Mutational analysis of a minibinder against a Bacillaceae DUF2268 protein

The target is a DUF2268 domain-containing protein from Bacillaceae, and the sequence used may represent a single domain of it. The binding site is largely helical, with flanking loops, and mixes aromatic and aliphatic side chains with several glutamates. The binder is a helical miniprotein of 92 residues. All structures and binding outcomes described here are computed predictions, not experimental measurements.

Target sequence: MKVSIAHEYHHSVWTEEYFDPEEPVTVLDNLIFEGKAVMFEKLVYPDYSYIPINRSHILTFWEMIEDDLYKADLERSLEIITGAGNLPYLYGYSEGYKMVESYLNKHPNLTPEEWLGISEDVIFEEGDYLSNY

Starting binder sequence: HHYQFFFGFMLRQLEMAFKKGVDPVLEVLEIIRKKSEVLKDNEELSEDVQESIRSLIELLDEAIEKLSDPDVSDEEVRRYYEEVKEKMEKLI

Computed backbone of the complex, before any changes:
Amino acid sequence: MKVSIAHEYHHSVWTEEYFDPEEPVTVLDNLIFEGKAVMFEKLVYPDYSYIPINRSHILTFWEMIEDDLYKADLERSLEIITGAGNLPYLYGYSEGYKMVESYLNKHPNLTPEEWLGISEDVIFEEGDYLSNY
Amino acid sequence: HHYQFFFGFMLRQLEMAFKKGVDPVLEVLEIIRKKSEVLKDNEELSEDVQESIRSLIELLDEAIEKLSDPDVSDEEVRRYYEEVKEKMEKLI
């Protein structure tokens, strides 16, 4: 599917240009990594939505994952991204997208090439995403 | 549809792991193998998807065995990486 190809292209460019194999990859890194890819897909294919974005900020779900954000834990990242257990379907994709969106709303003139390389911590902290919880 | 997000996420993890080294690749392959085993029995998936997952599991078993050998060459690691990646892309 063409949307899937755009998603993979974004990841390939990021991995080649910005990924540091010496640094741990945290849950938060994975959320924003996927959120950037979802944002890029929506910019390339604006009429095609295959990931449900939950516009609500539900504290009880956030509390299930908040303490895990800075853990380097691949299996936990997978659980949060896909929405395993009591989390909503694709919870982490939705949250990651909204984290990127929060940052880009504060920086409306950035191009995809410019925000591709902005670090996950900057996206999360300067986007002020936690203010929703 | 949720199996496609699983394989998509794990493909990206495999790509990052390949840049780190063989042990991270093995970790990712084992997670893919573990979850694929559950998915292959999911009767909500079409038979074609279940067959593709079974084919992937066979490759994963071979790849995990070969890459666990401390004498594995860099060329062999790349070959298995590319074969697994190709099969996973068909599931996305």

The starting binder meets the target through its first two helices. Each design is made from the running best, initially this starting sequence, and is compared with it.

Design 1. The binder carries alanine in place of Lys34, a second-helix residue that forms a salt bridge with target Glu75. The modelled interface is plausibly as stable as before, and the mutation is not kept. Alanine makes no lasting contact, while binder Met16 picks up target Trp14. The bridge seems dispensable here, perhaps because water competes well for exposed charges.

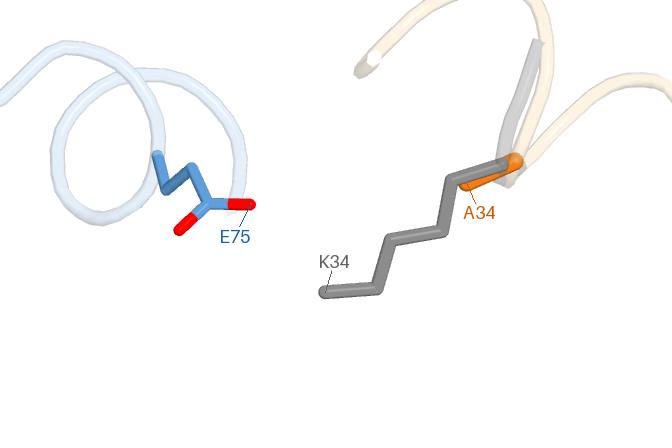
Alanine in place of Lys34 near target Glu75, with the old side chain gray, the new one orange and the target blue. The close-ups each come from a single predicted structure, whose polar contacts are dashed; the text goes by what most predictions agree on, which may be fewer bonds.

Design 2. Tyrosine is put in place of Phe5, which lies in the first helix against target Tyr50, Ile51, Leu90 and Tyr93, and valine in place of Ile31, which rests on target Leu74 and Glu75 from the second. In comparison to the running best, predicted affinity is essentially unchanged, and neither is kept. Tyr5 loses Tyr50 but adds a backbone hydrogen bond with Tyr93, and Val31 retains the isoleucine's partners. The pair is probably tolerated because it preserves a ring and a branched hydrophobic side chain.

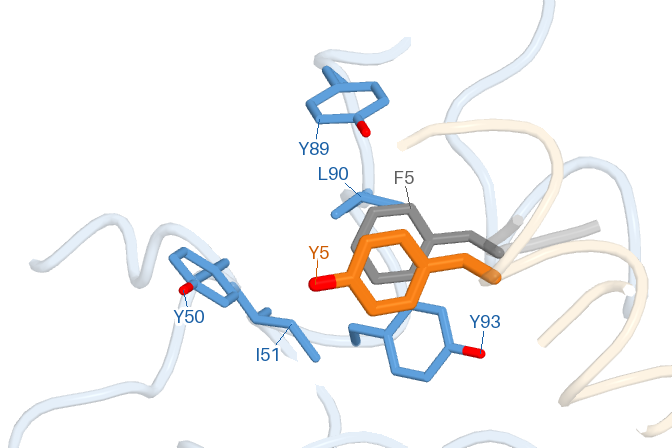
Tyrosine in place of Phe5, with target Tyr50, Ile51, Leu90 and Tyr93.

Design 3. The binder's ends receive leucine in place of His1, which grazes target Tyr89, and tyrosine in place of Ile92, which grazes target Ser4 and Glu8. The prediction is that binding stays about the same, so the running best stands. Leu1 makes a backbone hydrogen bond with Tyr89, and Tyr92 lies against Glu8. Contacts made by mobile chain ends may be worth little.

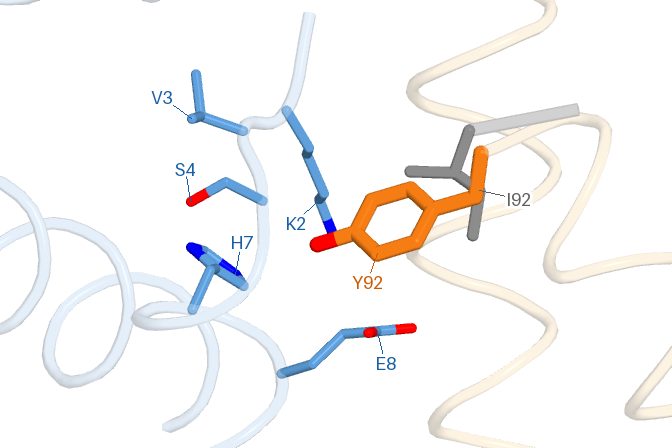
Tyrosine in place of Ile92, with target Ser4, His7 and Glu8.

Design 4. The single mutation is glutamate in place of Ile31, the binder residue lying on target Leu74 and Glu75. The modelled interface is plausibly less stable, and the mutation is dropped. Glu31 reaches the same residues, but brings a negative charge close to Glu75. Repulsion, together with the cost of shielding a carboxylate from water against a leucine, is the likely cause.

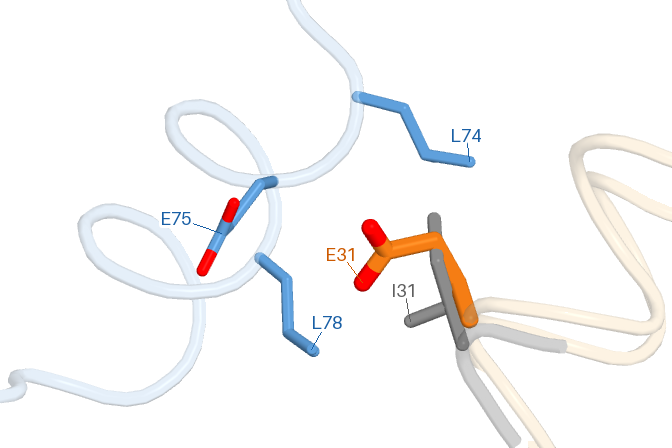
Glutamate in place of Ile31, with target Leu74, Glu75 and Leu78.

Design 5. The first helix takes glycine in place of Arg12 and serine in place of Met16. The arginine forms salt bridges with target Glu8 and Glu34, hydrogen-bonds to His7, His11 and Tyr93, and lies against His11 and Phe33; the methionine touches target Phe19. Relative to the running best, the binder shows a predicted loss of affinity and is set aside. Gly12 only brushes His11, while Ser16 still reaches Phe19. Lost side-chain bulk and glycine's poor helix propensity could both contribute, although the two mutations cannot be separated.

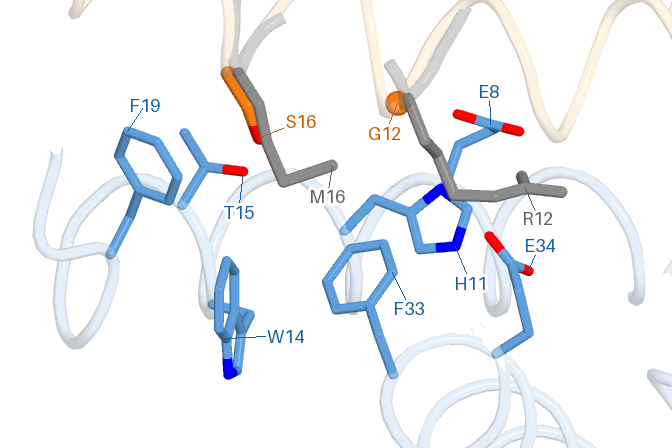
Glycine in place of Arg12 and serine in place of Met16, with target Glu8, His11, Phe19, Phe33 and Glu34.

Design 6. The binder has serine in place of His1 and glutamine in place of Ile92, where the old residues lightly touch target Tyr89 and target Ser4 and Glu8, respectively. The pair is expected to strengthen binding, and this design becomes the running best. Ser1 and Gln92 remain only marginally in contact with Tyr89 and Glu8, so the contacts do not explain the gain. Polar side chains may simply suit these exposed ends.

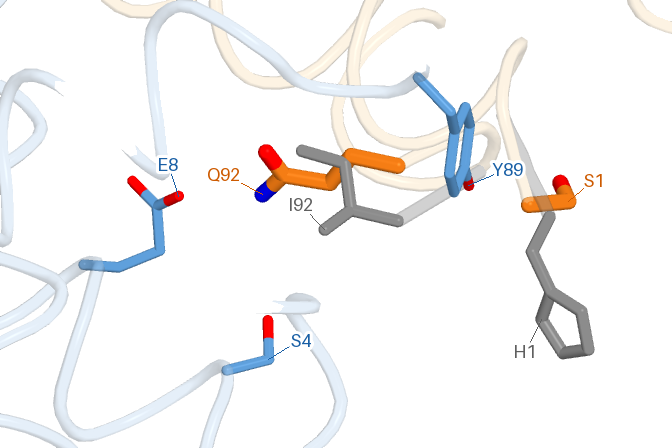
Glutamine in place of Ile92 and serine in place of His1, with target Ser4, Glu8 and Tyr89.

Design 7. Tyrosine in place of Phe5 is combined with glutamate in place of Lys20. The phenylalanine sits among target Tyr50, Ile51, Leu90 and Tyr93, and the lysine, late in the first helix, lies along target Phe19 and Pro21. The predicted interface is much less stable, and both are discarded. Tyr5 again loses Tyr50, Glu20 keeps the lysine's neighbors, and binder Arg12 trades a hydrogen bond to target His11 for one to Asn30. Since Tyr5 is tolerated in design 2, suspicion falls on the charge reversal, which faces an acidic target loop containing Glu23.

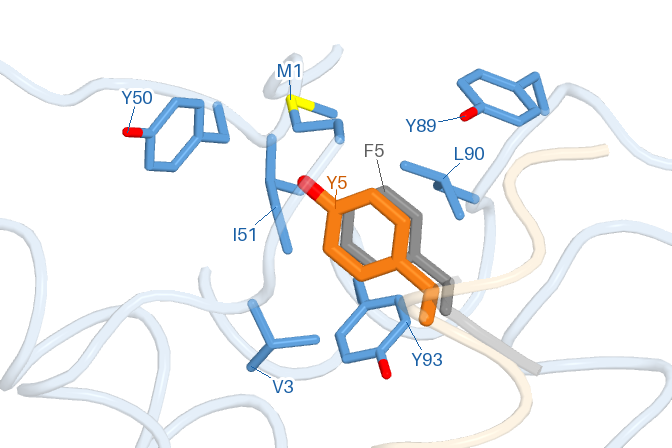
Tyrosine in place of Phe5, with target Tyr50, Ile51, Tyr89, Leu90 and Tyr93.

Design 8. The mutations are alanine in place of Ser1, which skims target Tyr89, and tyrosine in place of Ile31, which covers target Leu74 and Glu75. Predicted affinity falls below that of the running best, and neither is retained. Ala1 has no lasting contact. Tyr31 hydrogen-bonds to Glu75 and extends to target Leu78, but binder Met10 and Lys35 lose Leu78, and binder Lys34 loses its salt bridge. The large ring may crowd out its neighbors, though the alanine could share responsibility.

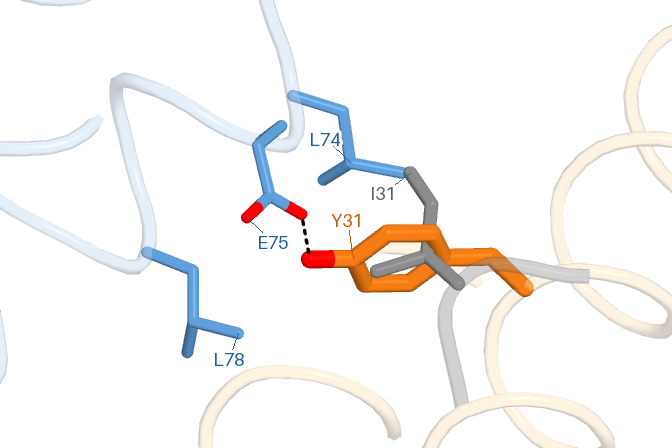
Tyrosine in place of Ile31, with target Leu74, Glu75 and Leu78.

Design 9. Leucine is introduced in place of His2, which begins the first helix against target Tyr89, and threonine in place of Val28, a second-helix residue just within reach of target Leu74. The prediction is stronger binding, and the design becomes the running best. Leu2 touches target Thr82 as well as Tyr89, Thr28 settles against Leu74, and binder Met10 also gains Leu74. Fuller packing at both spots is a reasonable explanation, but neither mutation is tested alone.

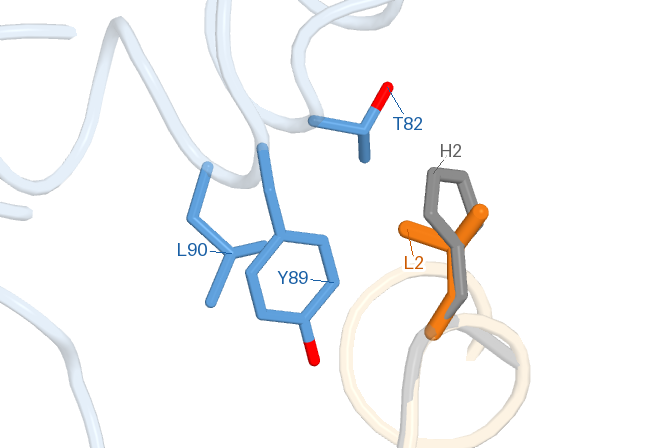
Leucine in place of His2, with target Thr82, Tyr89 and Leu90.

Design 10. The binder carries tyrosine in place of Arg12 and glutamine in place of Met16. The arginine holds its polar network, including bridges to target Glu8 and Glu34, and the methionine now lies on target Phe19 and Phe33. The modelled interface is far less stable, and the pair is rejected. Tyr12 rests on target His11 and Phe33 without the polar bonds, Gln16 loses Phe33, and binder Lys19 loses its bridge to target Glu16. A poorly accommodated hydroxyl, or a polar amide against the aromatic patch, could be responsible.

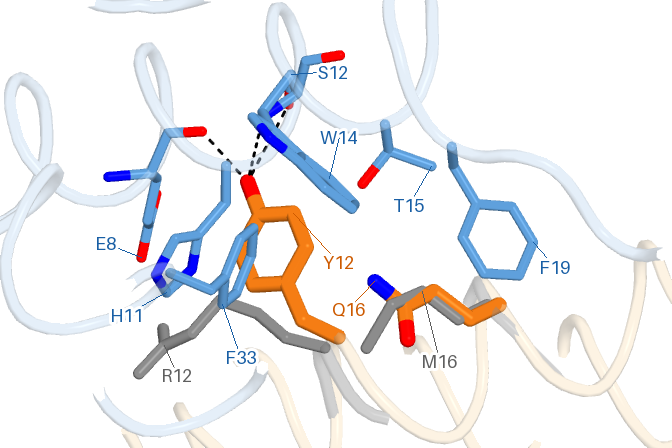
Tyrosine in place of Arg12 and glutamine in place of Met16, with target Glu8, His11, Trp14, Phe19 and Phe33.

Design 11. The second helix takes leucine in place of Ile31, which touches target Leu74 and Glu75, and alanine in place of Lys34, which pairs with Glu75. Against the running best, the binder shows a large predicted loss of affinity, and neither is kept. The binder shifts on the target: Leu31 moves to Leu78, Ala34 has no steady partner, and binder Phe9 and Met10 both leave Leu74. Ala34 alone is neutral in design 1, so leucine's different branching, or the combination, probably disturbs the fit.

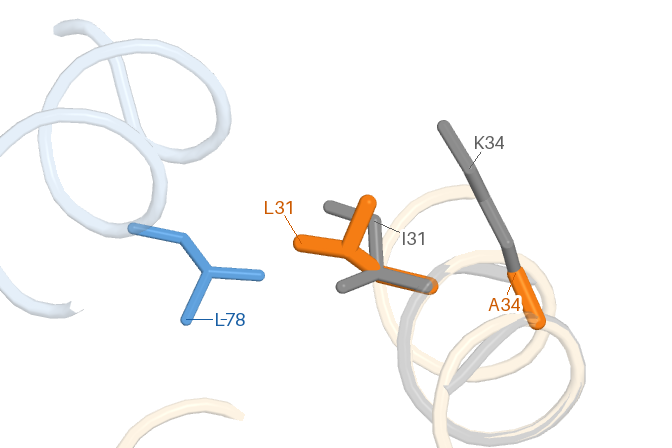
Leucine in place of Ile31 and alanine in place of Lys34 near target Leu78, with the old binder laid onto the new pose.

Design 12. Leucine stands in place of Met10, which spans target Leu74 and Leu78 from the first helix, and isoleucine in place of Lys35, which lies on Leu78 and now bridges to target Glu75 from the second. Binding is expected to weaken greatly, and the running best stands. Both new residues touch only Leu78, although binder Phe6 gains target Thr82. Shorter, branched side chains seem unable to reach Leu74 and Glu75, and either loss could matter.

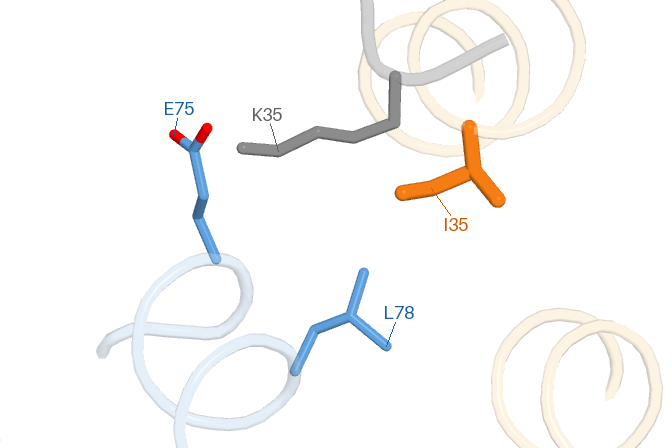
Isoleucine in place of Lys35, with target Glu75 and Leu78.

Design 13. The first helix has isoleucine in place of Phe6, which covers target Leu78, and glutamate in place of Lys20, which lies on target Phe19 and Pro21. The computed interface is much less stable, and both are dropped. Ile6 contacts target Thr82 instead of Leu78, Glu20 keeps the lysine's neighbors, and binder Lys35 loses its bridge to target Glu75. A second large loss with Glu20 supports charge repulsion, although removing the ring from Leu78 may add to it.

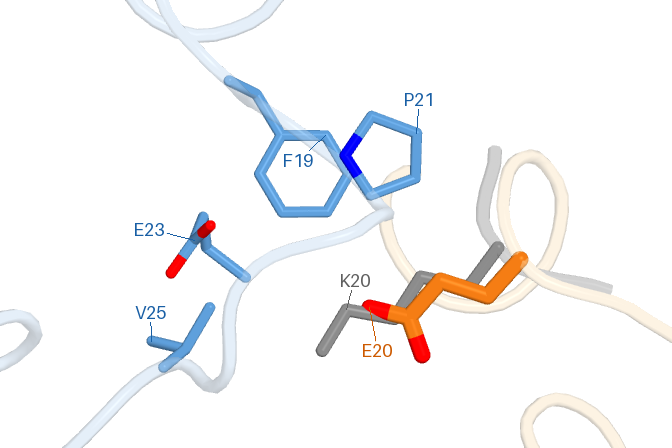
Glutamate in place of Lys20, with target Phe19, Pro21, Glu23 and Val25.

Design 14. The only mutation is phenylalanine in place of Arg12, which bridges to target Glu8 and Glu34, hydrogen-bonds to His7, His11 and Tyr93, and lies against His11 and Phe33. In comparison to the running best, the binder shows a predicted gain in affinity and takes its place. Phe12 gives up all these polar bonds and nestles among target His11, Trp14 and Phe33. A nonpolar ring probably suits this aromatic cluster better than a charge that must shed water to enter. The loss in design 10 may therefore stem from the tyrosine hydroxyl or from Gln16.

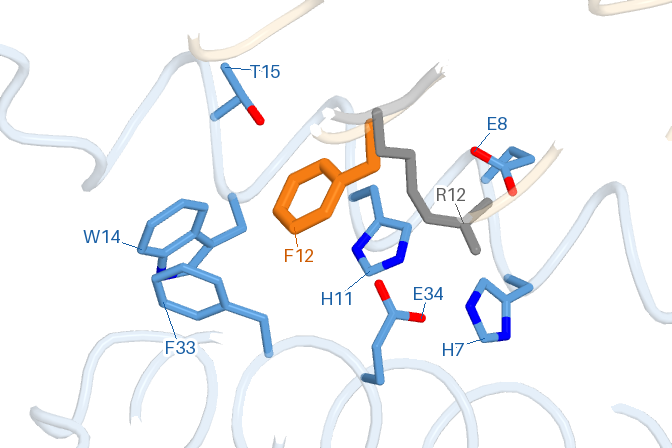
Phenylalanine in place of Arg12, with target Glu8, His11, Trp14, Phe33 and Glu34.

Design 15. The binder carries valine in place of Glu37, in the second helix, and aspartate in place of Ser55, in the third; neither old residue has a steady target contact. The prediction is that binding is unchanged, and neither is kept. The new side chains also stay clear of the target, which probably accounts for the result.

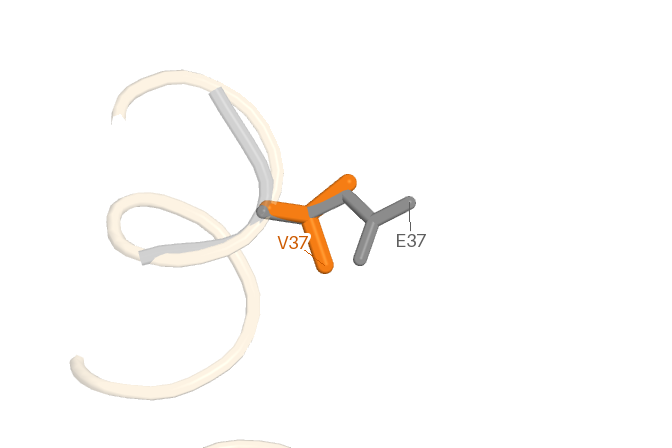
Valine in place of Glu37, with no target residue near enough to draw.

Design 16. Tyrosine in place of Lys35, which bridges to target Glu75 and rests on Leu78, accompanies valine in place of Glu37, which lies off the interface. The modelled interface is plausibly as stable as before, so the running best stands. Tyr35 hydrogen-bonds to Glu75 and lies against it and Leu78, while Val37 remains out of contact. A long side chain with a donor at its tip can apparently stand in for lysine.

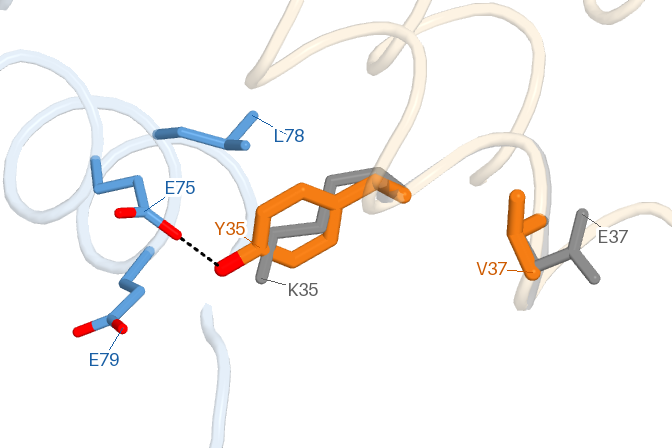
Tyrosine in place of Lys35 and valine in place of Glu37, with target Glu75, Leu78 and Glu79.

Design 17. Tyrosine in place of Lys35, the partner of target Glu75 and Leu78, is paired with alanine in place of Glu86, a fourth-helix residue without lasting target contact. Predicted affinity is level with the running best, and neither is carried forward. Tyr35 repeats its contacts, Ala86 makes none, and binder Gln92 loses a hydrogen bond to target Glu8 at no evident cost. Position 35 again appears not to need a positive charge.

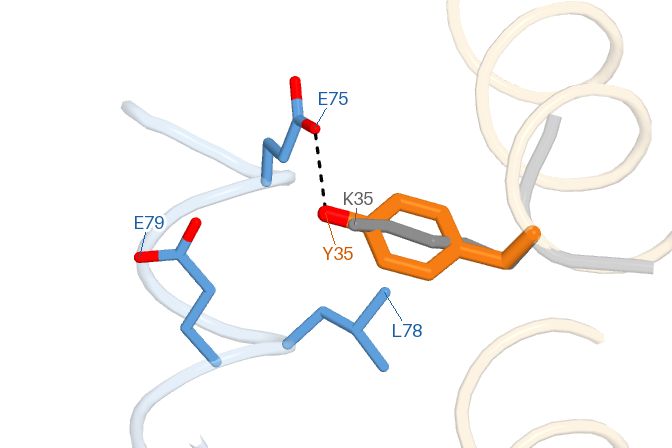
Tyrosine in place of Lys35, with target Glu75, Leu78 and Glu79.

Design 18. The second helix receives alanine in place of Pro24 and valine in place of Glu37, neither of which engages the target. Binding is expected to stay about the same, and the pair is not kept. Neither replacement finds a partner, and the helix seems to tolerate both.

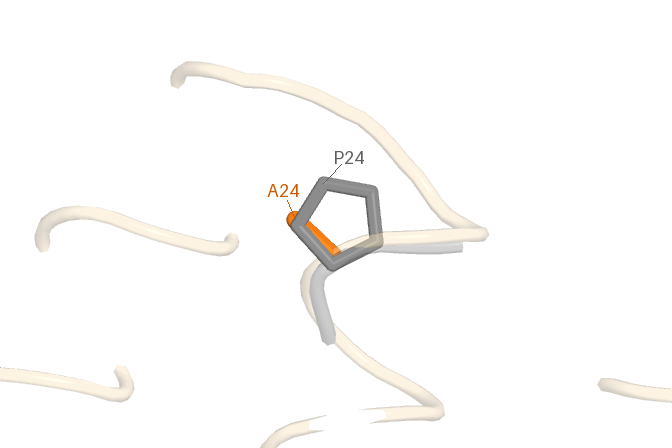
Alanine in place of Pro24, with no target residue in range.

Design 19. The binder has isoleucine in place of Val84, a fourth-helix residue with no steady target contact. The predicted interface is about as stable as before, and the running best is unchanged. Ile84 likewise stays off the target, so its extra methylene probably has little bearing on the interface.

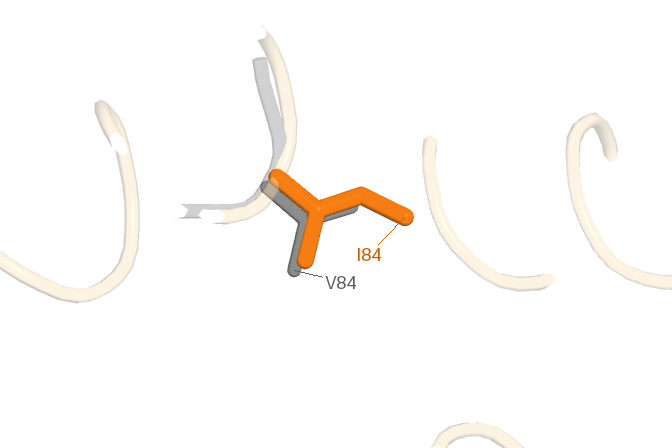
Isoleucine in place of Val84, with no target residue close enough to show.

The best binder overall is design 14, which carries Ser1, Leu2, Phe12, Thr28 and Gln92. It is predicted to bind far better than the starting sequence, and its interface is modelled with confidence.

Final binder sequence: SLYQFFFGFMLFQLEMAFKKGVDPVLETLEIIRKKSEVLKDNEELSEDVQESIRSLIELLDEAIEKLSDPDVSDEEVRRYYEEVKEKMEKLQ

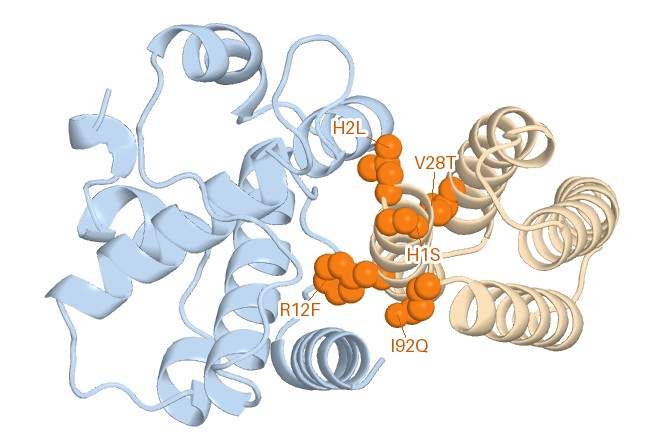
The whole final complex, with the target pale blue, the binder pale orange and side chains that differ from the start as orange spheres.

For this target, the predictions favor a first helix with a broad hydrophobic face. Binder Leu2 covers target Thr82 and Tyr89, Phe5 meets Ile51, Leu90 and Tyr93, and Phe6, Phe9 and Met10 gather around Leu78 and its neighbors. Phe9 and Gln13, which hydrogen-bonds to target Asn30, are never varied, so their importance is inferred from contacts alone. The clearest single preference is for phenylalanine at position 12, against target His11, Trp14 and Phe33, with methionine retained at 16 beside Phe19, Val25 and Phe33.

Around this core, the predictions favor lysine at binder position 20, where it can hydrogen-bond to the backbone of target Pro21 and Glu23, and polar residues at the chain ends. Near target Leu74, they favor threonine at 28, tested only alongside Leu2, and isoleucine or valine at 31. Position 35 accepts lysine or tyrosine, each able to reach both Glu75 and Leu78.

The predictions argue against glutamate at 31 and, from paired mutations only, against glutamate at 20, leucine or tyrosine at 31, glycine or tyrosine at 12 combined with a polar residue at 16, and branched replacements at 6, 10 and 35. The mutations tried away from the interface bring no predicted benefit.